Client: The target is the HicB-like antitoxin of toxin-antitoxin system domain-containing protein, from bacteria: MVDTAAARSALECGSEAAAAAALANGMRYVVIIEKGASSFGAYVPDLPGCAAVGETREEALRLIRKAVDLHVSSMREHGDPLPEPTSSTEYVQV

The starting nanobody, numbered sequentially, is: QVQLVESGGGLVQAEGSLRLSCLVSGDISGYYNIGWYRQAPGKQREFVARITYNGYIEYADSVRGRFTISKDNSKKTLYLQMGSLQPEDTAVYYCRLLSFDDYWGQGTQVTVSS

Backbone model:
Amino acid sequence: MVDTAAARSALECGSEAAAAAALANGMRYVVIIEKGASSFGAYVPDLPGCAAVGETREEALRLIRKAVDLHVSSMREHGDPLPEPTSSTEYVQV
Amino acid sequence: QVQLVESGGGLVQAEGSLRLSCLVSGDISGYYNIGWYRQAPGKQREFVARITYNGYIEYADSVRGRFTISKDNSKKTLYLQMGSLQPEDTAVYYCRLLSFDDYWGQGTQVTVSS
């Protein structure tokens, strides 16, 4: 069973970073969202180079989903296997 | 840091064309979108067009089909080719680079006369 503490903590953190999943070919990839001074960044650790930025968290999520779709489509066009989703998130109390 | 310098603005007659350029200088770390916004007198600044980090291109509905955004990475220059210009396209046009930080140019005036 997936550790719900890490997933819950990532979703409950509303400030600088939160994880969300992106769907591709029935697989789920971790998305890391980073809050900037004037923006939100998103990237997918298991898909190097797959990143997006938006003015809001929702826009960053919309754009990272498009980026994942483009990334996966490019890999399939070139016959490359999709990387296994091996990343997860965790919080520790300080 | 990052600096954005727009050029190519001016006075043009309706139905005319104009090409704006935005020269990007400085060190950009990370991922970013780059695009064009405009502000007409007495109105709020509005989105025109952008190229996202992953290469996806978006246009405002009011300019789709008439404007074309492009970039030349070797020249570090973003372009906006504006065609079929109308008087309502009159505005100051701004280049914007949105990363974790938000960078704006000083703008270039486009005036479309009837």

Consultant: All structures and binding effects here are computed predictions, not measurements.

Client: Tyr31Asn+Glu58Trp would impair recognition of the target. True?

Consultant: True, predicted recognition falls sharply, so the starting design stays the reference. Binder Tyr31 hydrogen-bonds to target Glu34 and rests against Gly41 and Ala51 through Val53, while binder Glu58 forms a salt bridge with target Arg62. The variant cannot be placed reliably, and either change could be responsible.

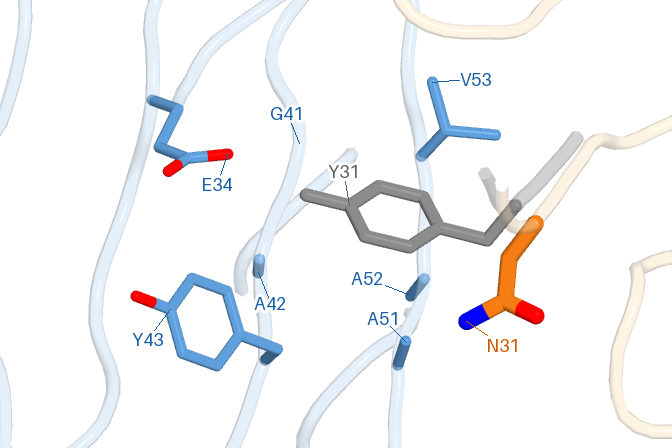
Tyr31Asn overlaid on the earlier pose near target Glu34 and Ala51, with the old side chain gray, the new orange and target residues blue. The close-ups each come from a single predicted structure, whose polar contacts are dashed; the text follows the consensus of the predictions, so the two can differ.

Client: Would Phe100Lys+Asp101Ile make the binder better?

Consultant: Probably not; it looks unchanged, and neither change is kept. Phe100 lies against target Gly36, whereas lysine only grazes that region. Asp101 hardly reaches target Ala37, and isoleucine makes no lasting contact.

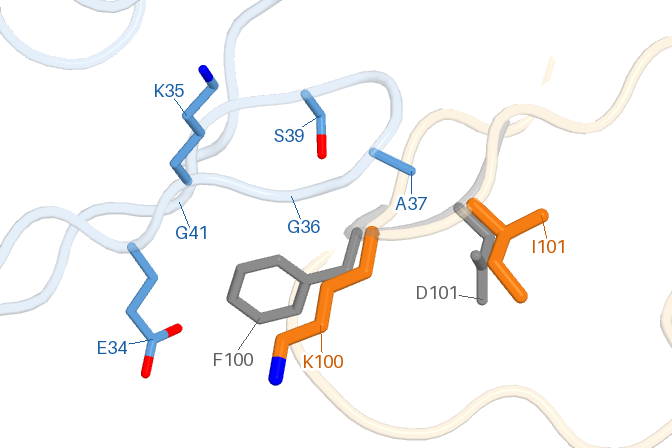
Phe100Lys+Asp101Ile near target Glu34, Gly36 and Ala37.

Client: Help me understand how Tyr31Gln+Tyr56Ala affects recognition.

Consultant: Predicted recognition suffers badly, so the reference stands. Both rings go, including Tyr56, which lies along target Lys66 and hydrogen-bonds to it. No dependable pose emerges to separate their contributions.

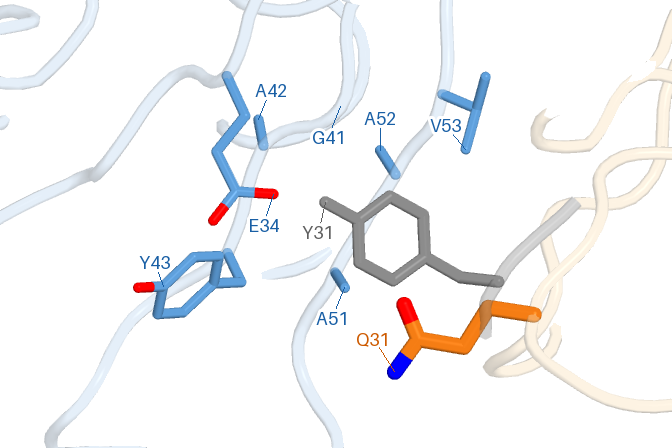
Tyr31Gln near target Glu34, Gly41 and Ala51.

Client: Is binding stronger or weaker with Thr52Leu+Asn54Phe?

Consultant: Much stronger, as modelled, making this the new reference. In CDR2, leucine keeps threonine's contact with target Leu63. Asn54 rests only on target Ala67, but phenylalanine spreads across Ala52, Leu63, Lys66, Ala67 and Leu70. Covering that largely hydrophobic, mostly helical patch plausibly outweighs losing binder Glu58's salt bridge, though the credit belongs to the pair.

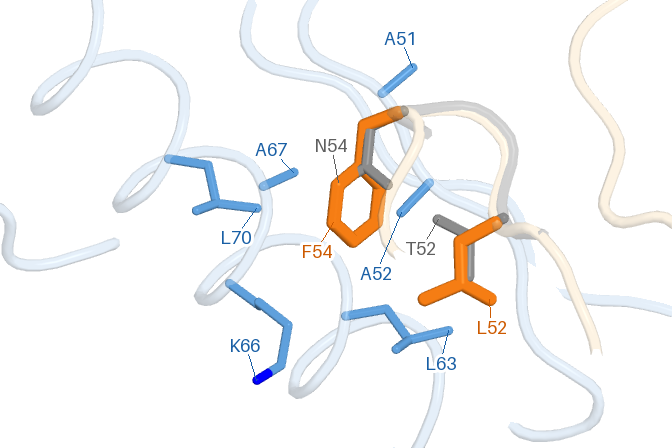
Thr52Leu+Asn54Phe near target Leu63, Ala67 and Leu70, with the old binder overlaid on the new pose.

Client: Will the target be bound less tightly after Arg50Tyr+Leu98Val?

Consultant: Yes, far less tightly in the prediction, so both are dropped. Tyrosine cannot reproduce Arg50's salt bridge with target Glu59, and valine is shorter than Leu98, which touches target Ser39 and Glu55. Without a trustworthy pose, the cause stays uncertain.

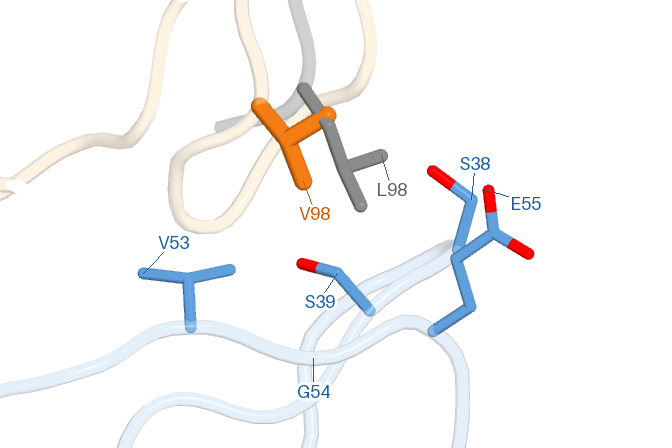
Leu98Val near target Ser39, Val53 and Glu55.

Client: Does Tyr53Asn+Phe54Asn favour or disfavour binding?

Consultant: It strongly disfavours predicted binding and is discarded. Asn53 trades tyrosine's packing against target Ala51 for a hydrogen bond to its backbone. Asn54 merely brushes target Ala67 and Leu70, so uncovering the hydrophobic patch is the likelier cost.

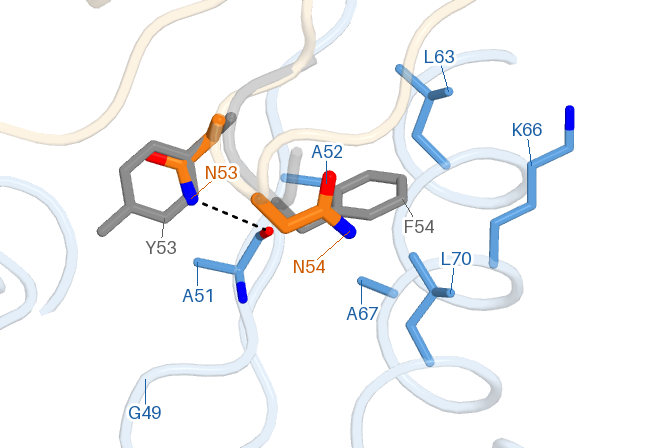
Tyr53Asn+Phe54Asn near target Ala51, Ala67 and Leu70.

Client: Ser99Met would impair recognition. True?

Consultant: Not true; predicted recognition stays steady, and the reference keeps serine. Both residues hydrogen-bond to target Ser39 through their own backbone, which may explain why the side chain matters little here.

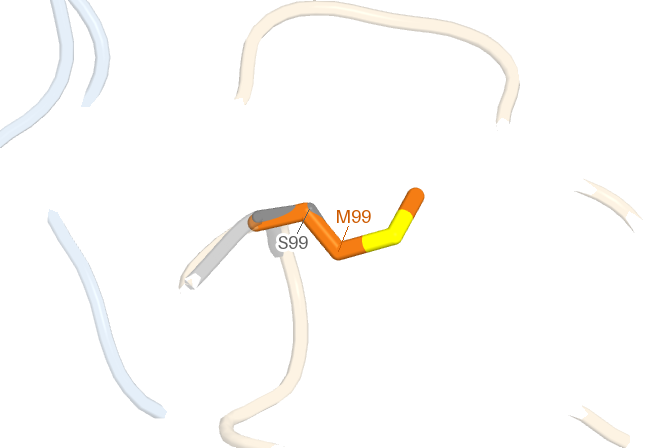
Ser99Met, with no target residue close enough to draw.

Client: Would Tyr31Lys make the binder better?

Consultant: Probably not; it looks worse, so tyrosine stays. Lysine still touches target Ala51 but loses the Gly41 contact and the Glu34 hydrogen bond, forming no salt bridge in exchange. This single change suggests that the strand surface suits a flat, hydroxyl-tipped ring better than a flexible, charged chain.

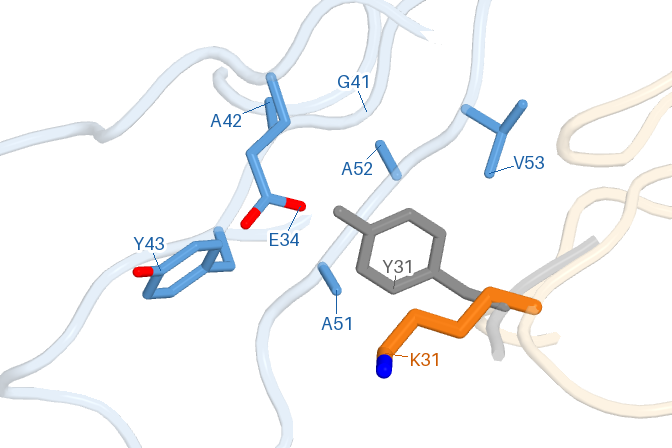
Tyr31Lys near target Glu34, Gly41 and Ala51.

Client: What does Tyr53Ser+Ser99Gly do to recognition?

Consultant: Predicted recognition improves, and this becomes the reference. Ser53 hydrogen-bonds to the backbone of target Ala51, where tyrosine simply leans against that residue. Gly99 preserves the backbone bond to target Ser39. The new polar contact may help, but neither change is tested alone.

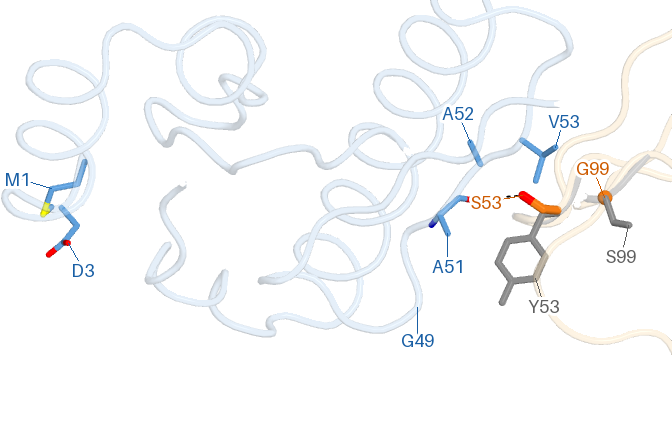
Tyr53Ser+Ser99Gly near target Ala51, Ala52 and Val53.

Client: Pick the word for binding with Leu52Trp: stronger or weaker?

Consultant: Much weaker, by prediction, so leucine remains. Leucine fits against target Leu63, as threonine does earlier, but tryptophan yields no credible pose. Its double ring is probably too large for the space.

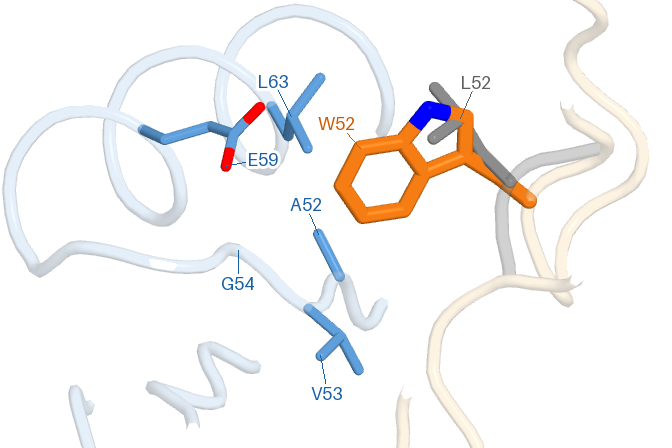
Leu52Trp overlaid on the earlier pose near target Val53, Glu59 and Leu63.

Client: Will the target be held less tightly after Arg50Lys+Leu98Phe?

Consultant: Yes, the modelled grip is far looser, and the reference stands. Despite its positive charge, lysine loses arginine's salt bridge with target Glu59. Phe98 adds target Ser38 and Gly54 to leucine's contacts, yet binder Leu52 leaves target Leu63 and binder Phe100 loses contacts with target Ala37 and Ser38. Shorter reach at 50, extra bulk at 98, or both could be responsible.

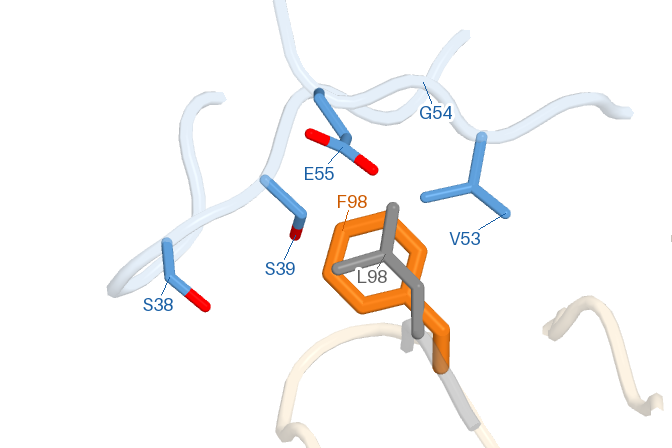
Leu98Phe near target Ser38, Ser39, Val53 and Glu55.

Client: Comment on whether Phe54Asn+Gly99Ser favours binding.

Consultant: It heavily disfavours computed binding and is set aside. Ser99 keeps the backbone bond to target Ser39. Asn54 hydrogen-bonds to target Ala67's backbone but gives up most of phenylalanine's packing, and binder Ser53 loses its bond to target Ala51. One new hydrogen bond seems poor compensation for the ring.

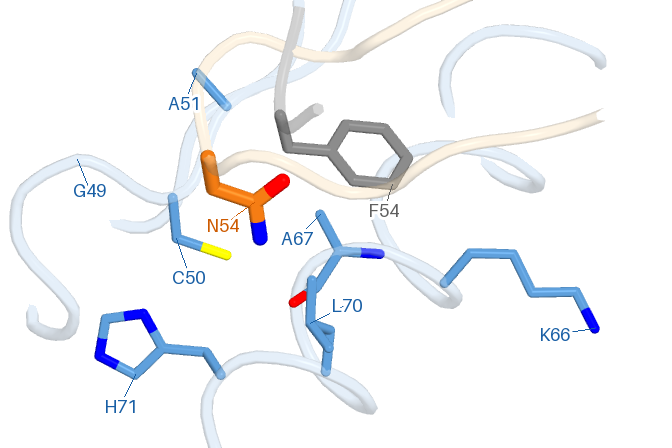
Phe54Asn near target Lys66, Ala67 and Leu70.

Client: Phe100Leu would impair recognition. True?

Consultant: Not true; predicted recognition improves, giving a new reference. Leucine keeps the target Gly36 contact and the backbone bond with Ala37, gives up the one with Ser38, and now touches Glu34. Meanwhile, binder Tyr31 regains its Glu34 hydrogen bond and Gly41 contact, both absent with the preceding reference, and bonds to target Ala42's backbone. The smaller CDR3 side chain may let Tyr31 settle.

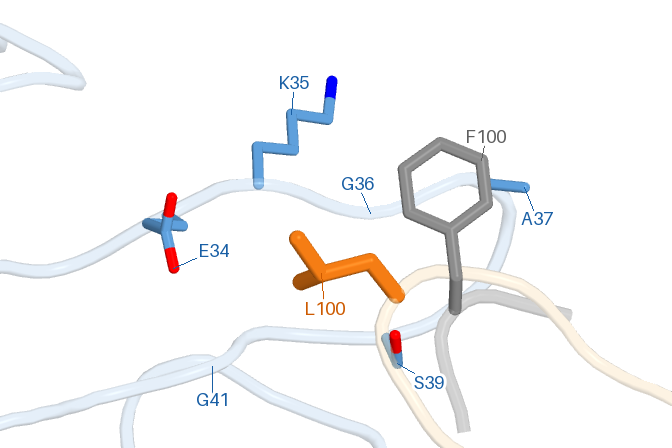
Phe100Leu near target Glu34, Gly36 and Ala37.

Client: Would Phe54Asn+Leu100Tyr make the binder better?

Consultant: Probably not; it looks far worse, and neither is adopted. Asn54 again only skims the hydrophobic patch. Tyr100 meets the target's Gly36 to Ser38 loop much as phenylalanine does, and binder Tyr31 loses those three recently gained contacts. Both changes may contribute.

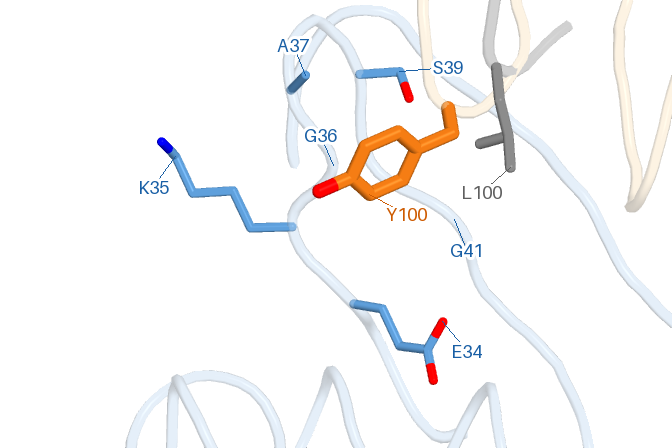
Leu100Tyr near target Glu34, Gly36 and Ala37.

Client: How does Tyr32Trp+Asn33Tyr affect recognition?

Consultant: It suffers greatly in the model, so the reference holds. Position 32 makes only glancing contact with either ring. Tyr33 presses against target Val53 in place of asparagine's hydrogen bond to that backbone, and binder Tyr31 loses contacts with target Ala42 and Ala52. The added bulk may unsettle CDR1.

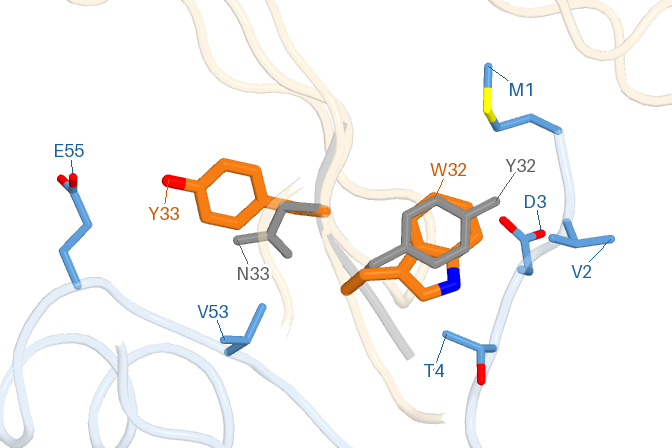
Tyr32Trp+Asn33Tyr near target Val2 and Val53, with the old binder overlaid on the new pose.

Client: Is binding stronger or weaker with Glu58Asp?

Consultant: Neither; predicted binding is about equal, and glutamate stays. In this reference Glu58 scarcely reaches target Arg62 and Leu63, so the shorter aspartate, with no persistent contact, apparently has little to lose.

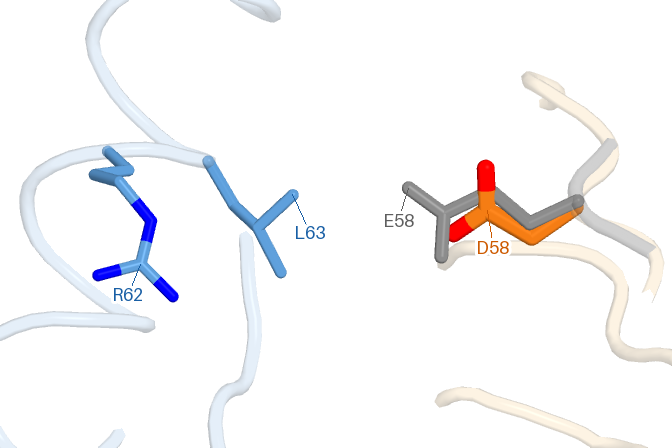
Glu58Asp near target Arg62 and Leu63.

Client: Will the target be bound less tightly after Tyr56Gly?

Consultant: No, about equally tightly as predicted, and the reference is retained. Tyr56 lies along target Lys66, while glycine makes no stable contact, so that packing seems dispensable. This points toward Tyr31Gln as the trouble in Tyr31Gln+Tyr56Ala, although the surrounding design differs.

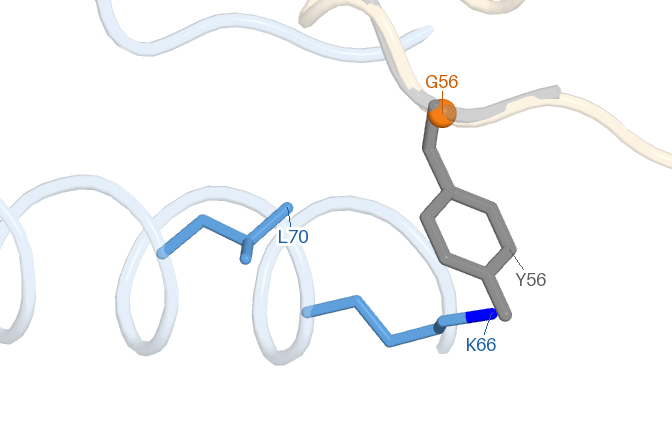
Tyr56Gly near target Lys66 and Leu70.

Client: Which design comes out best overall?

Consultant: The one carrying Thr52Leu+Tyr53Ser+Asn54Phe+Ser99Gly+Phe100Leu, which is predicted to bind far better than the start, with a confidently modelled interface.

Its sequence is: QVQLVESGGGLVQAEGSLRLSCLVSGDISGYYNIGWYRQAPGKQREFVARILSFGYIEYADSVRGRFTISKDNSKKTLYLQMGSLQPEDTAVYYCRLLGLDDYWGQGTQVTVSS

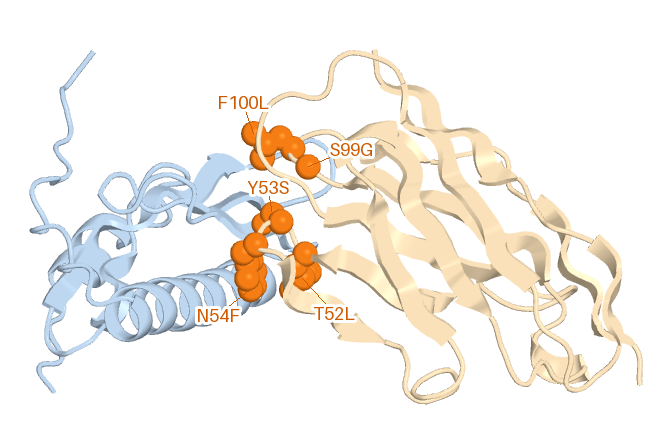
The whole final complex, with the target pale blue, the binder pale orange and side chains differing from the start as orange spheres.

Client: What does this target want from a binder?

Consultant: The predictions favor two aromatic anchors: binder Tyr31 on the target's strands, hydrogen-bonded to Glu34, and binder Phe54 on the patch around target Leu63, Ala67 and Leu70. Leucine suits 52 and 100, and small polar residues at 33 and 53 reach the backbone of target Val53 and Ala51. They also favor keeping Arg50, paired with target Glu59, and Leu98, although these are only changed together. Binder Arg96 pairs with target Glu55 and Asp102 bonds to target Ser38, but neither is varied.

Position 99 works through its backbone, and 56 and 58 tolerate the smaller residues tried. The predictions argue against replacing Tyr31, returning asparagine to 54, putting tryptophan at 52, enlarging 32 and 33 together, or restoring an aromatic ring at 100.